# A helical minibinder for a bacterial nucleotidyl transferase domain

The starting design was a 65-residue minibinder that lay with its second helix across the target, a bacterial polymerase nucleotidyl transferase domain-containing protein.

Target sequence: MSSVLQRRKAQQAELIALGRQFAERAKAALGAVTVWVYGSVARGDFNVWSDVDVLLVAARLPEDPLERFRLLIHLAPPGVEPKGYTEAEFRRFLQQRKAQVLAMLRPRILLVDDLHLEAQLSKAMDARP

Starting binder: MSRSERDIERQELLKAIRIQKKRIRKIEEQLENVDSNSEEGYELLFELYKSIRKLKRLKEKLRKV

The two are predicted to dock like this:
Amino acid sequence: MSSVLQRRKAQQAELIALGRQFAERAKAALGAVTVWVYGSVARGDFNVWSDVDVLLVAARLPEDPLERFRLLIHLAPPGVEPKGYTEAEFRRFLQQRKAQVLAMLRPRILLVDDLHLEAQLSKAMDARP
Amino acid sequence: MSRSERDIERQELLKAIRIQKKRIRKIEEQLENVDSNSEEGYELLFELYKSIRKLKRLKEKLRKV
Repeated sequence: MSSVLQRRKAQQAELIALGRQFAERAKAALGAVTVWVYGSVARGDFNVWSDVDVLLVAARLPEDPLERFRLLIHLAPPGVEPKGYTEAEFRRFLQQRKAQVLAMLRPRILLVDDLHLEAQLSKAMDARP
Repeated sequence: MSRSERDIERQELLKAIRIQKKRIRKIEEQLENVDSNSEEGYELLFELYKSIRKLKRLKEKLRKV
């Protein structure tokens, strides 16, 4: 039982490391970024088919969804599934306390926070309706 | 990996592929009723692209079994 738990933790760490590779590439390509791991890897309930879900926030991204997707996929190692918002979009979602965004990032693992968004996100999650 | 283990992995991959194909069709149907320029449209397009990529990876894994 403890060896299974240790293997699960090691597997999670390897998946988080893939997310860090994406974060490094995103920072090199886009400048200041905030990146989280979310989804099954953040929850710990991943399986052999799970992707590493990452959320990227950057000052600028293509407005067109397909162009944005292609840019982010180009930066992603195999097995990483990136989603991206501009800083303006993400701050608006936090101001609105958009339920879909808050639910997506509970739980989350912070990888880099150049835009200083973690404190604002945590405040939005702790606020009462 | 033994022949029995490869057969089990193949069947699991085939099941996962069917699940992703159904998910893709469902998202495509939802997109028919949504303004693609809306926030909801963006979220559905992301889920569609993610599912298509997952399907591609599953098919690649199946080829290696």

Binder residues Tyr42, Leu45, Phe46, Tyr49 and Arg53 rested on target helix residues including Pro65, Leu66 and Phe69, and on the strand from Glu81 to Tyr85. At one end, binder Glu39 and Glu43 paired with the target's basic Arg92, Lys98 and Lys83. At the other, binder Lys50 and Arg57 met the target's acidic Asp53, Asp51 and Glu81, while Leu13 of the binder's first helix touched target Trp49.

All structures and effects were computed, not measured, with each effect drawn from a comparison of predicted interfaces.

## The charged ends and the Pro65 surface

Trial 1 changed glutamate 39 to glutamine, tyrosine 42 to histidine and glutamate 43 to asparagine. The variant's predicted binding was far weaker than that of the starting design, which remained the current lead. No reliable pose emerged. Neutral amides could not reproduce the glutamates' salt bridges to target Arg92, Lys98 and Lys83, a plausible cause.

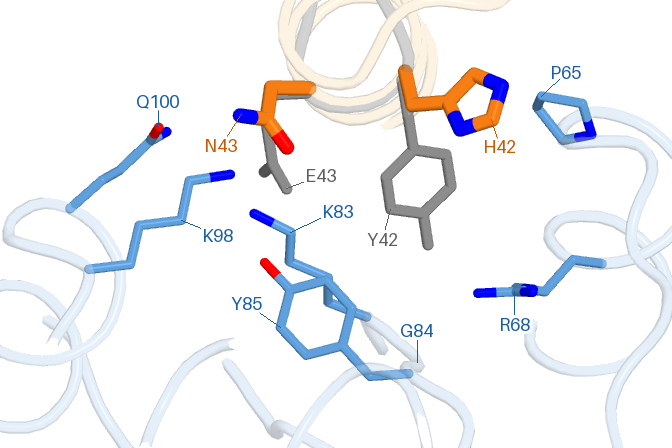
Binder tyrosine 42 to histidine and glutamate 43 to asparagine, laid onto the earlier pose near target Pro65, Lys83 and Tyr85, with old side chains gray, new ones orange and target residues blue. Each close-up shows one of several predicted models, with close polar atoms joined by dashes; the description keeps to bonds found in a majority of the models.

As a result of trial 2's replacements, leucine 13 to isoleucine, tyrosine 42 to methionine and lysine 50 to methionine, predicted affinity fell sharply. The binder could not be placed with confidence. Losing the charge that paired with target Asp53 may have contributed.

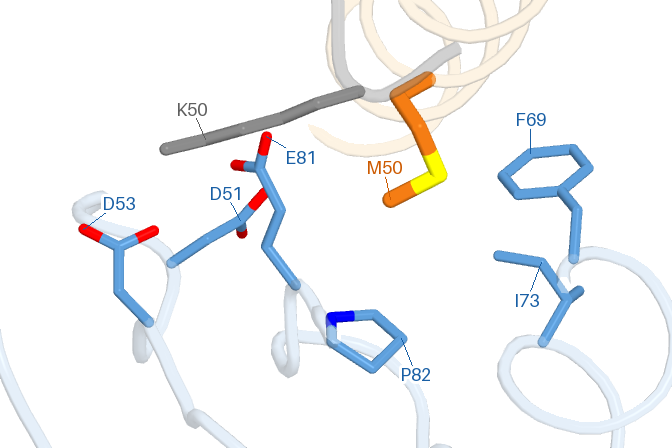
Binder lysine 50 to methionine, with target Asp53, Phe69 and Glu81.

In trial 3, arginine 23 to lysine, glutamate 39 to aspartate and tyrosine 42 to methionine strongly disfavored binding in the model. The pose was again uncertain. Binder Arg23 had made no lasting contact, whereas Glu39 had reached target Arg92 and Lys98, perhaps too far for the shorter aspartate.

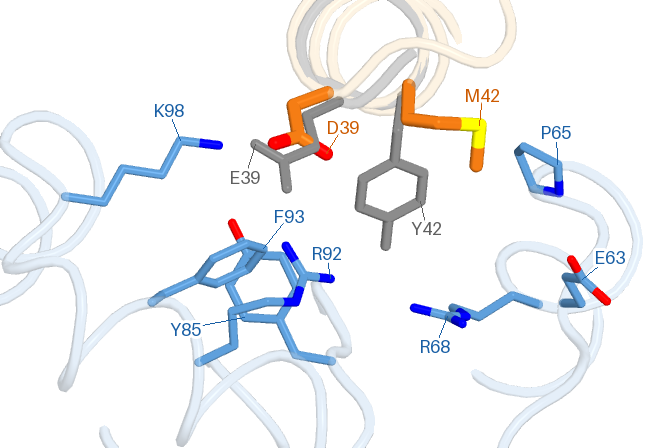
Binder tyrosine 42 to methionine and glutamate 39 to aspartate, laid onto the earlier pose near target Pro65, Arg92 and Lys98.

Modeling suggested that in trial 4, with leucine 13 to isoleucine, glutamate 43 to serine and lysine 50 to methionine, the binder lost much of its affinity. No dependable complex was obtained. The charges facing target Lys83 and Asp53 were both gone, which may have left the helix poorly anchored.

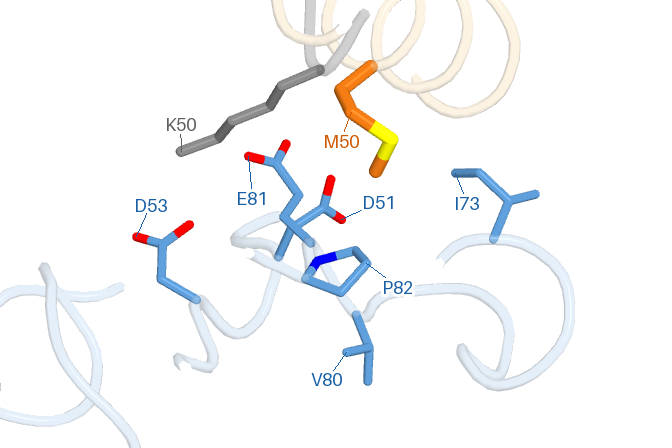
Binder lysine 50 to methionine, with target Asp51, Asp53 and Glu81.

Trial 5's glutamate 43 to lysine, lysine 50 to arginine and arginine 57 to glutamate were expected to lower affinity greatly. The binder found no convincing position. In the earlier pose, its Lys43 would have faced target Lys83, and its Glu57 target Asp51 and Glu81, suggesting repulsion where there had been attraction.

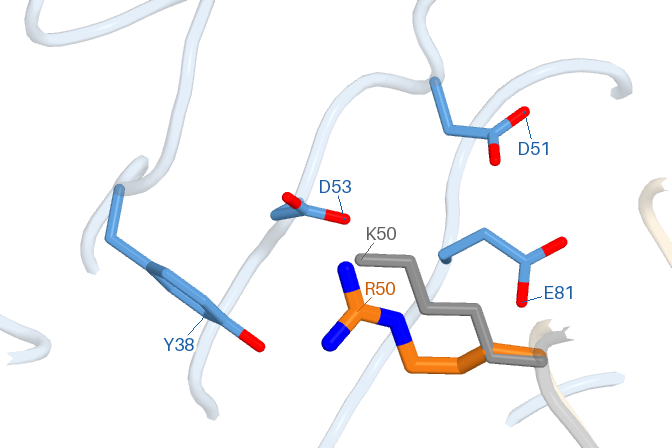
Binder lysine 50 to arginine, laid onto the earlier pose near target Tyr38, Asp53 and Glu81.

Trial 6 combined tyrosine 42 to valine, glutamate 43 to histidine and tyrosine 49 to lysine. The computed verdict was strongly destabilizing for binding. Without a trustworthy pose, the cause could only be inferred: the acid facing target Lys83 was lost, and a charge replaced the ring covering the nonpolar target Leu66 and Phe69.

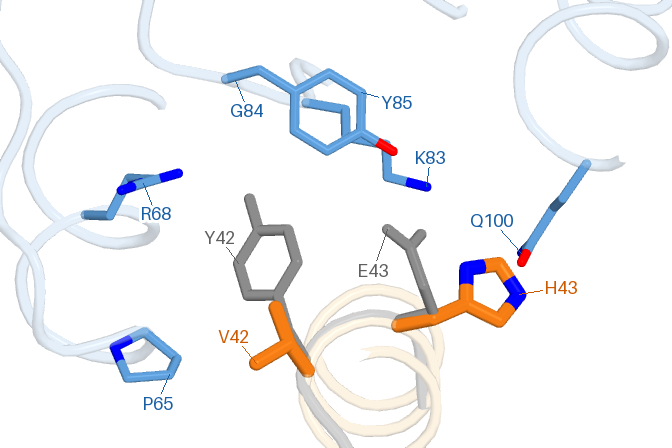
Binder tyrosine 42 to valine and glutamate 43 to histidine, laid onto the earlier pose near target Pro65, Lys83 and Tyr85.

## The target strand around Lys83

Trial 7 changed glutamate 43 to valine, lysine 50 to arginine and lysine 61 to glutamate. Predicted binding was weaker than the current lead's. Binder Arg50 added hydrogen bonds to target Tyr38 and the strand backbone, and a salt bridge to Glu81, but brought its positive charge near Lys83. Binder Val43 gave up the bonds to target Lys83 and Tyr85, and Glu61 left target Trp49. The gains apparently did not offset these costs.

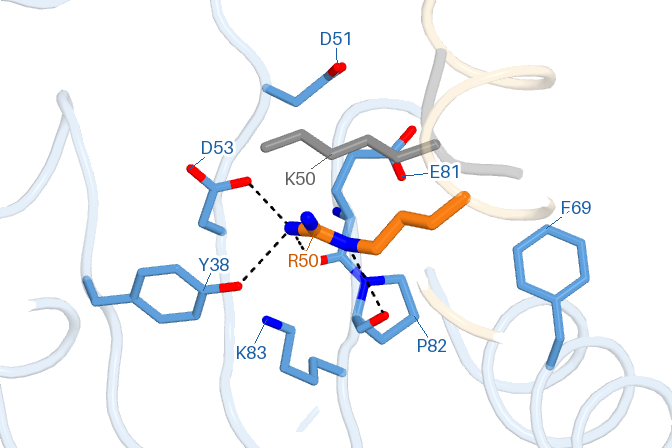
Binder lysine 50 to arginine, with target Tyr38, Asp53, Glu81 and Lys83.

With glutamate 12 to aspartate, glutamate 43 to serine and phenylalanine 46 to tyrosine in trial 8, predicted affinity decreased. Binder position 12 still only grazed target Trp49, and the ring at 46 traded target Pro82 for Phe69 while staying on Lys83. The likeliest cost was binder Ser43, short and uncharged, which no longer held target Lys83 or Tyr85.

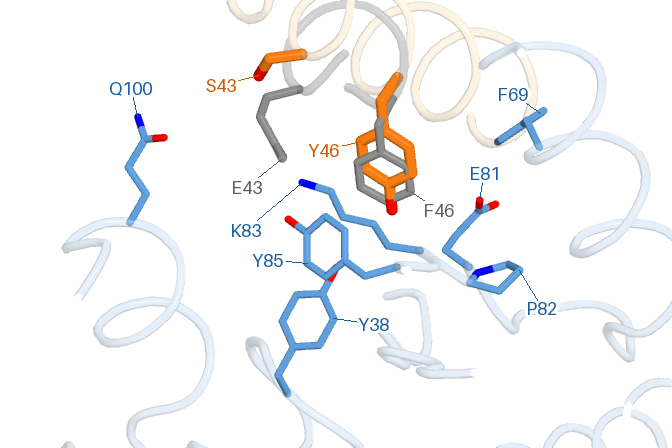
Binder phenylalanine 46 to tyrosine and glutamate 43 to serine, with target Phe69, Lys83 and Tyr85.

## The target helix and the Trp49 loop

In trial 9, glutamine 11 to alanine, alanine 16 to glutamine and leucine 45 to lysine strongly favored binding in the model. This variant became the current lead. Binder positions 11 and 16 had no stable contact before or after, and Lys45 lay against target Pro65 as leucine had, presumably through its hydrocarbon stem.

Elsewhere, binder Tyr42 gained target Glu63, Phe46 gained target Leu72 and Tyr49 gained target Pro65, while the links from binder Glu39 to target Lys98 and binder Leu58 to target Trp49 lapsed. Closer seating on the target helix may explain the gain, but no single replacement could be credited.

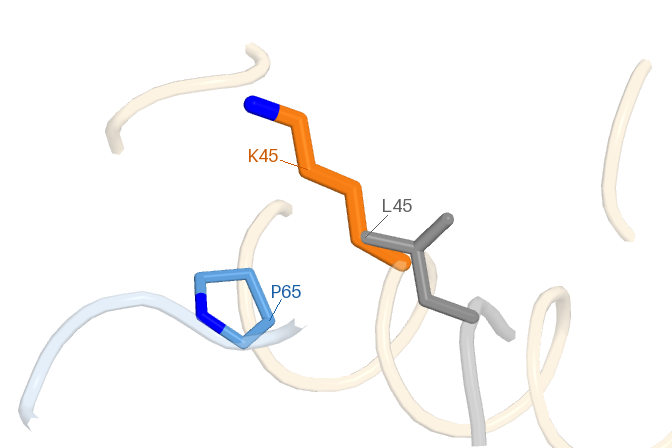
Binder leucine 45 to lysine, with target Pro65.

Modeling suggested that upon glutamate 39 to arginine, glutamate 43 to valine and tyrosine 49 to isoleucine, in trial 10, the binder lost a great deal of affinity. The pose shifted, and binder positions 39 and 43 let go of target Arg92 and Lys83. Where binder Tyr49 had spanned target Pro65, Leu66 and Phe69, the smaller isoleucine merely brushed Phe69.

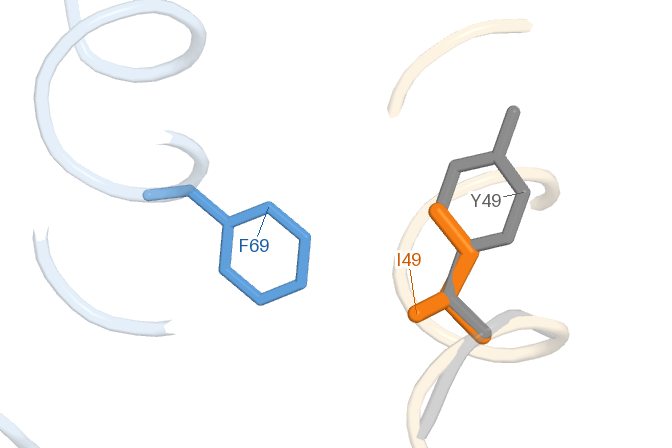
Binder tyrosine 49 to isoleucine beside target Phe69, with the old binder laid onto the new pose.

Trial 11's glutamate 9 to serine, glutamate 12 to lysine and lysine 45 to serine were expected to lower affinity substantially. Both glutamates had rested against target Trp49; binder Ser9 lost that contact and Lys12 hardly kept it. Binder Ser45 still touched target Pro65, but Tyr42 lost target Glu63. Thinner packing at both sites may have been responsible.

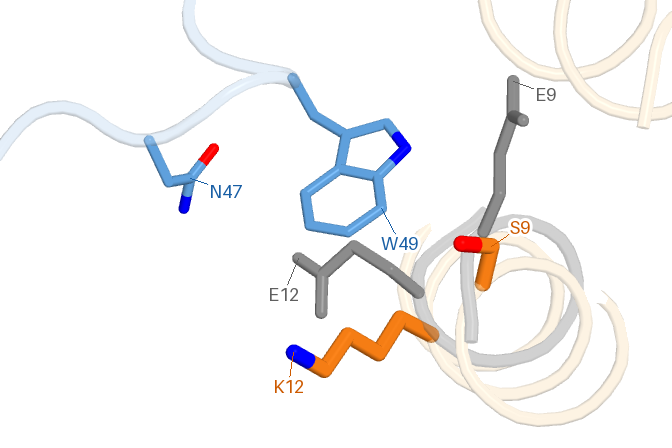
Binder glutamate 12 to lysine and glutamate 9 to serine, with target Asn47 and Trp49.

## Phe69 and the neighboring acidic patch

Trial 12 combined glutamate 43 to valine, lysine 50 to leucine and lysine 54 to asparagine. The modeled verdict was heavily destabilizing for binding. No credible pose remained. In the current lead, binder Lys50 had hydrogen-bonded to target Tyr38, Lys54 had bridged target Asp51 and Glu81, and Glu43 had held target Lys83. Removing these charges together probably cost too much electrostatic attraction.

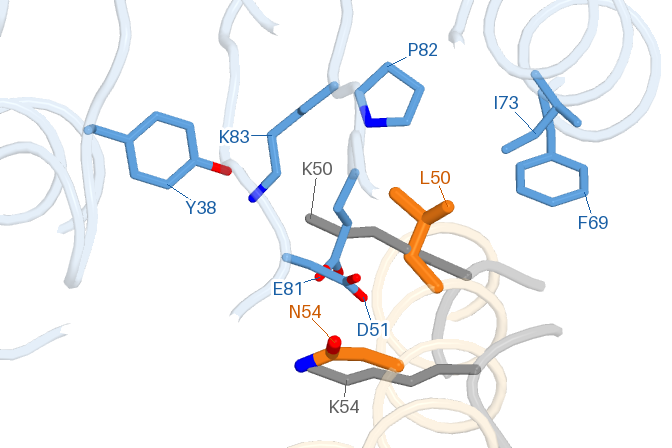
Binder lysine 50 to leucine and lysine 54 to asparagine, with target Tyr38, Asp51 and Glu81.

Trial 13 changed phenylalanine 46 to leucine, glutamate 47 to aspartate and lysine 50 to methionine. The variant was predicted to bind more weakly than the current lead. Binder Leu46 touched target Pro65 but no longer reached Leu72 or Lys83, and binder Met50 exchanged target Tyr38 and Glu81 for Phe69 and Pro82. Binder Asp47 kept the salt bridge to target Lys83, yet the unchanged Glu43 lost its bonds to Lys83 and Tyr85, suggesting a looser grip on the strand.

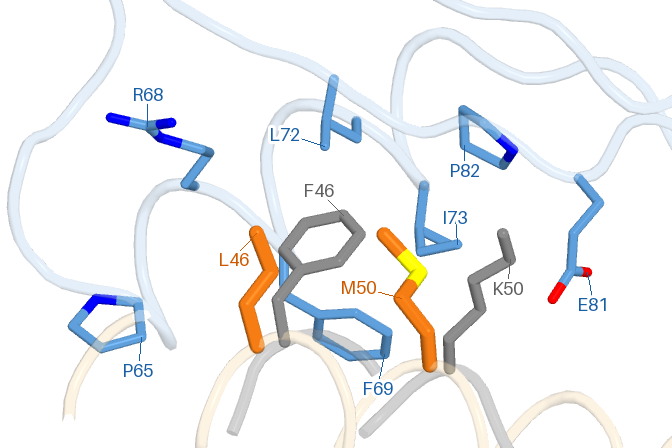
Binder phenylalanine 46 to leucine and lysine 50 to methionine, with target Phe69, Leu72 and Glu81.

As a result of glutamate 40 to aspartate, tyrosine 42 to methionine and arginine 53 to phenylalanine in trial 14, predicted affinity increased. All were carried forward in the new current lead. Binder Phe53 sat on target Phe69 and Ile73 as arginine had, and an uncharged ring plausibly suited that nonpolar patch better. Binder Asp40 skimmed target Lys98, and Met42 kept target Pro65 but lost Glu63. The contacts from binder Leu13 to target Trp49 and binder Lys50 to target Tyr38 also disappeared. Methionine 42, present in trials 2 and 3, was evidently tolerable here, although no replacement was tested alone.

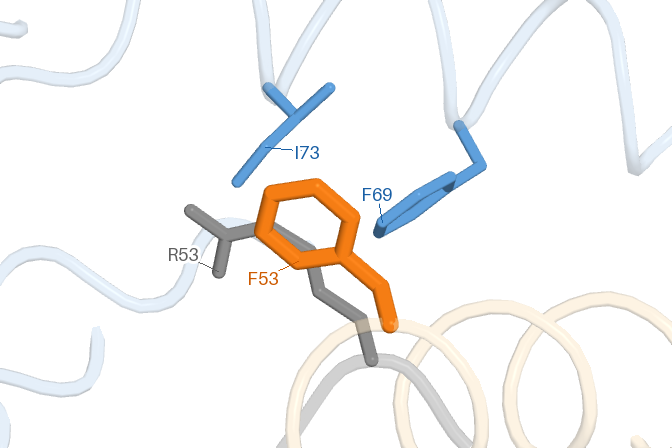
Binder arginine 53 to phenylalanine, with target Phe69 and Ile73.

In trial 15, glutamate 43 to serine, phenylalanine 46 to leucine and lysine 50 to methionine markedly disfavored predicted binding. Binder Met50 spread onto target Ile73 and Pro82, but target Lys83 lost binder partners 43, 46 and 47, and had binder Arg23's like charge nearby. The added nonpolar contact seemingly could not compensate.

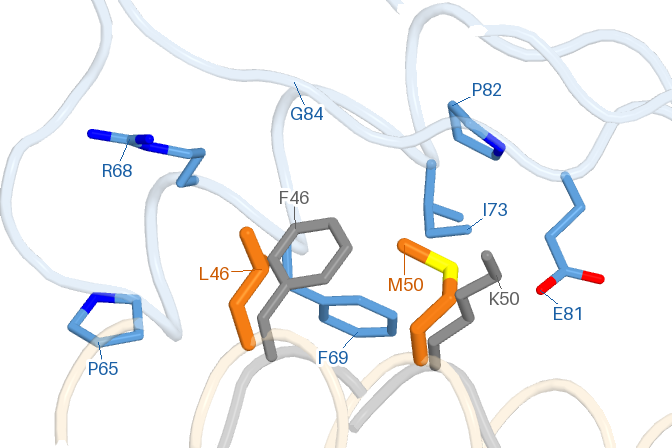
Binder phenylalanine 46 to leucine and lysine 50 to methionine, with target Phe69, Ile73 and Pro82.

Modeling suggested that with glutamate 12 to glutamine, phenylalanine 46 to tryptophan and arginine 57 to leucine, in trial 16, the binder lost much affinity. Binder Gln12 and Trp46 kept their predecessors' partners, and position 57 gave up only a faint touch on target Asp51. The contacts did not explain so large a drop.

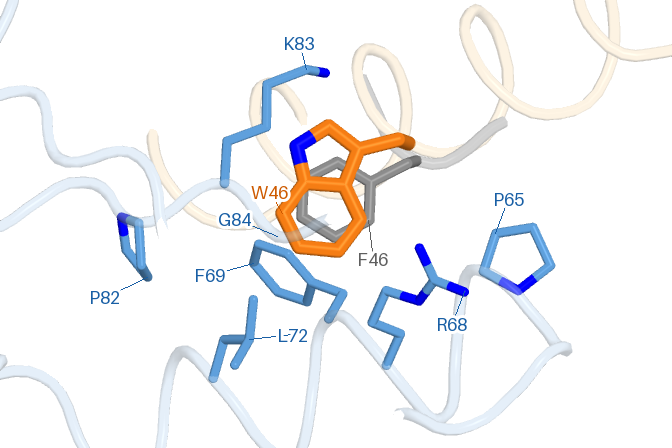
Binder phenylalanine 46 to tryptophan, with target Arg68, Phe69, Leu72 and Lys83.

Trial 17's glutamate 39 to asparagine, phenylalanine 53 to leucine and lysine 54 to tyrosine were expected to lower affinity steeply. The placement was unreliable. The binder had lost the charges pairing with target Arg92, Asp51 and Glu81, along with the ring over Phe69 and Ile73; any of these could have mattered.

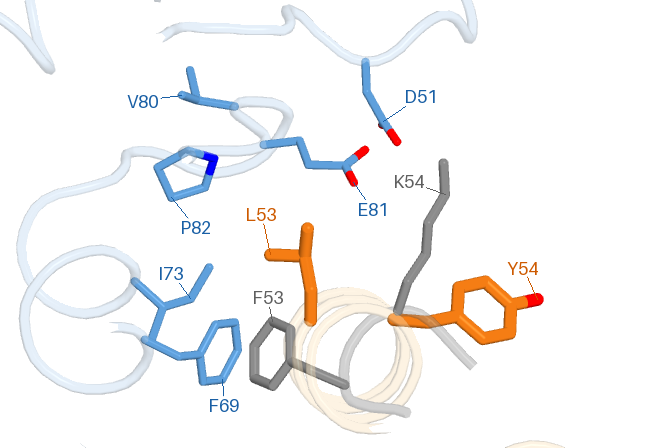
Binder phenylalanine 53 to leucine and lysine 54 to tyrosine, with target Asp51, Phe69, Ile73 and Glu81.

## The interface as a whole

The best design came from trial 14 and also carried the replacements of trial 9. It had a confidently modeled interface and was predicted to bind far better than the start.

Final binder: MSRSERDIERAELLKQIRIQKKRIRKIEEQLENVDSNSEDGMELKFELYKSIFKLKRLKEKLRKV

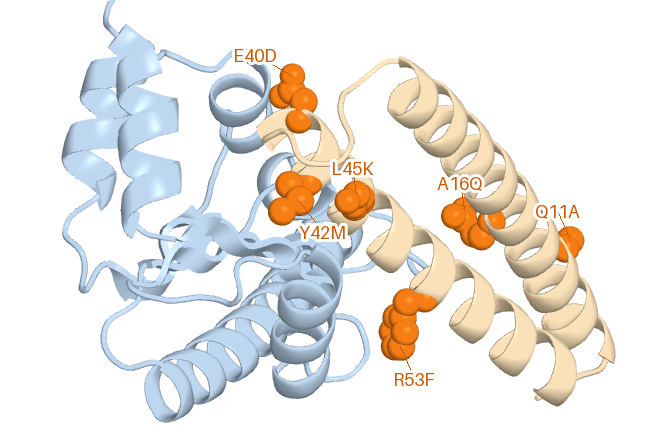
The whole final complex, with the target pale blue, the binder pale orange and side chains differing from the start as orange spheres.

Since replacements always came in groups, preferences at individual positions remained inferences. The predictions favored an aromatic center, with binder Phe46, Tyr49 and Phe53 surrounding target Phe69 and extending to Leu72, Leu66 and Ile73. Flexible binder Met42 and Lys45 covered target Pro65, and Ile8 and Glu12 rested on target Trp49.

Around that center, the predictions favored complementary charges: binder Glu39 for target Arg92, Glu43 for target Lys83 and Tyr85, an acid at 47 also for target Lys83, and lysines at 50 and 54 toward target Glu81 and Asp51. Every variant that replaced binder Glu39, Glu43, Phe46, Tyr49, Lys50 or Lys54 was predicted to bind less well. The changes to avoid, on this evidence, were neutralizing or reversing those charges, shortening the acid at 39, and exchanging the central rings for aliphatic side chains or, at 46, for larger rings.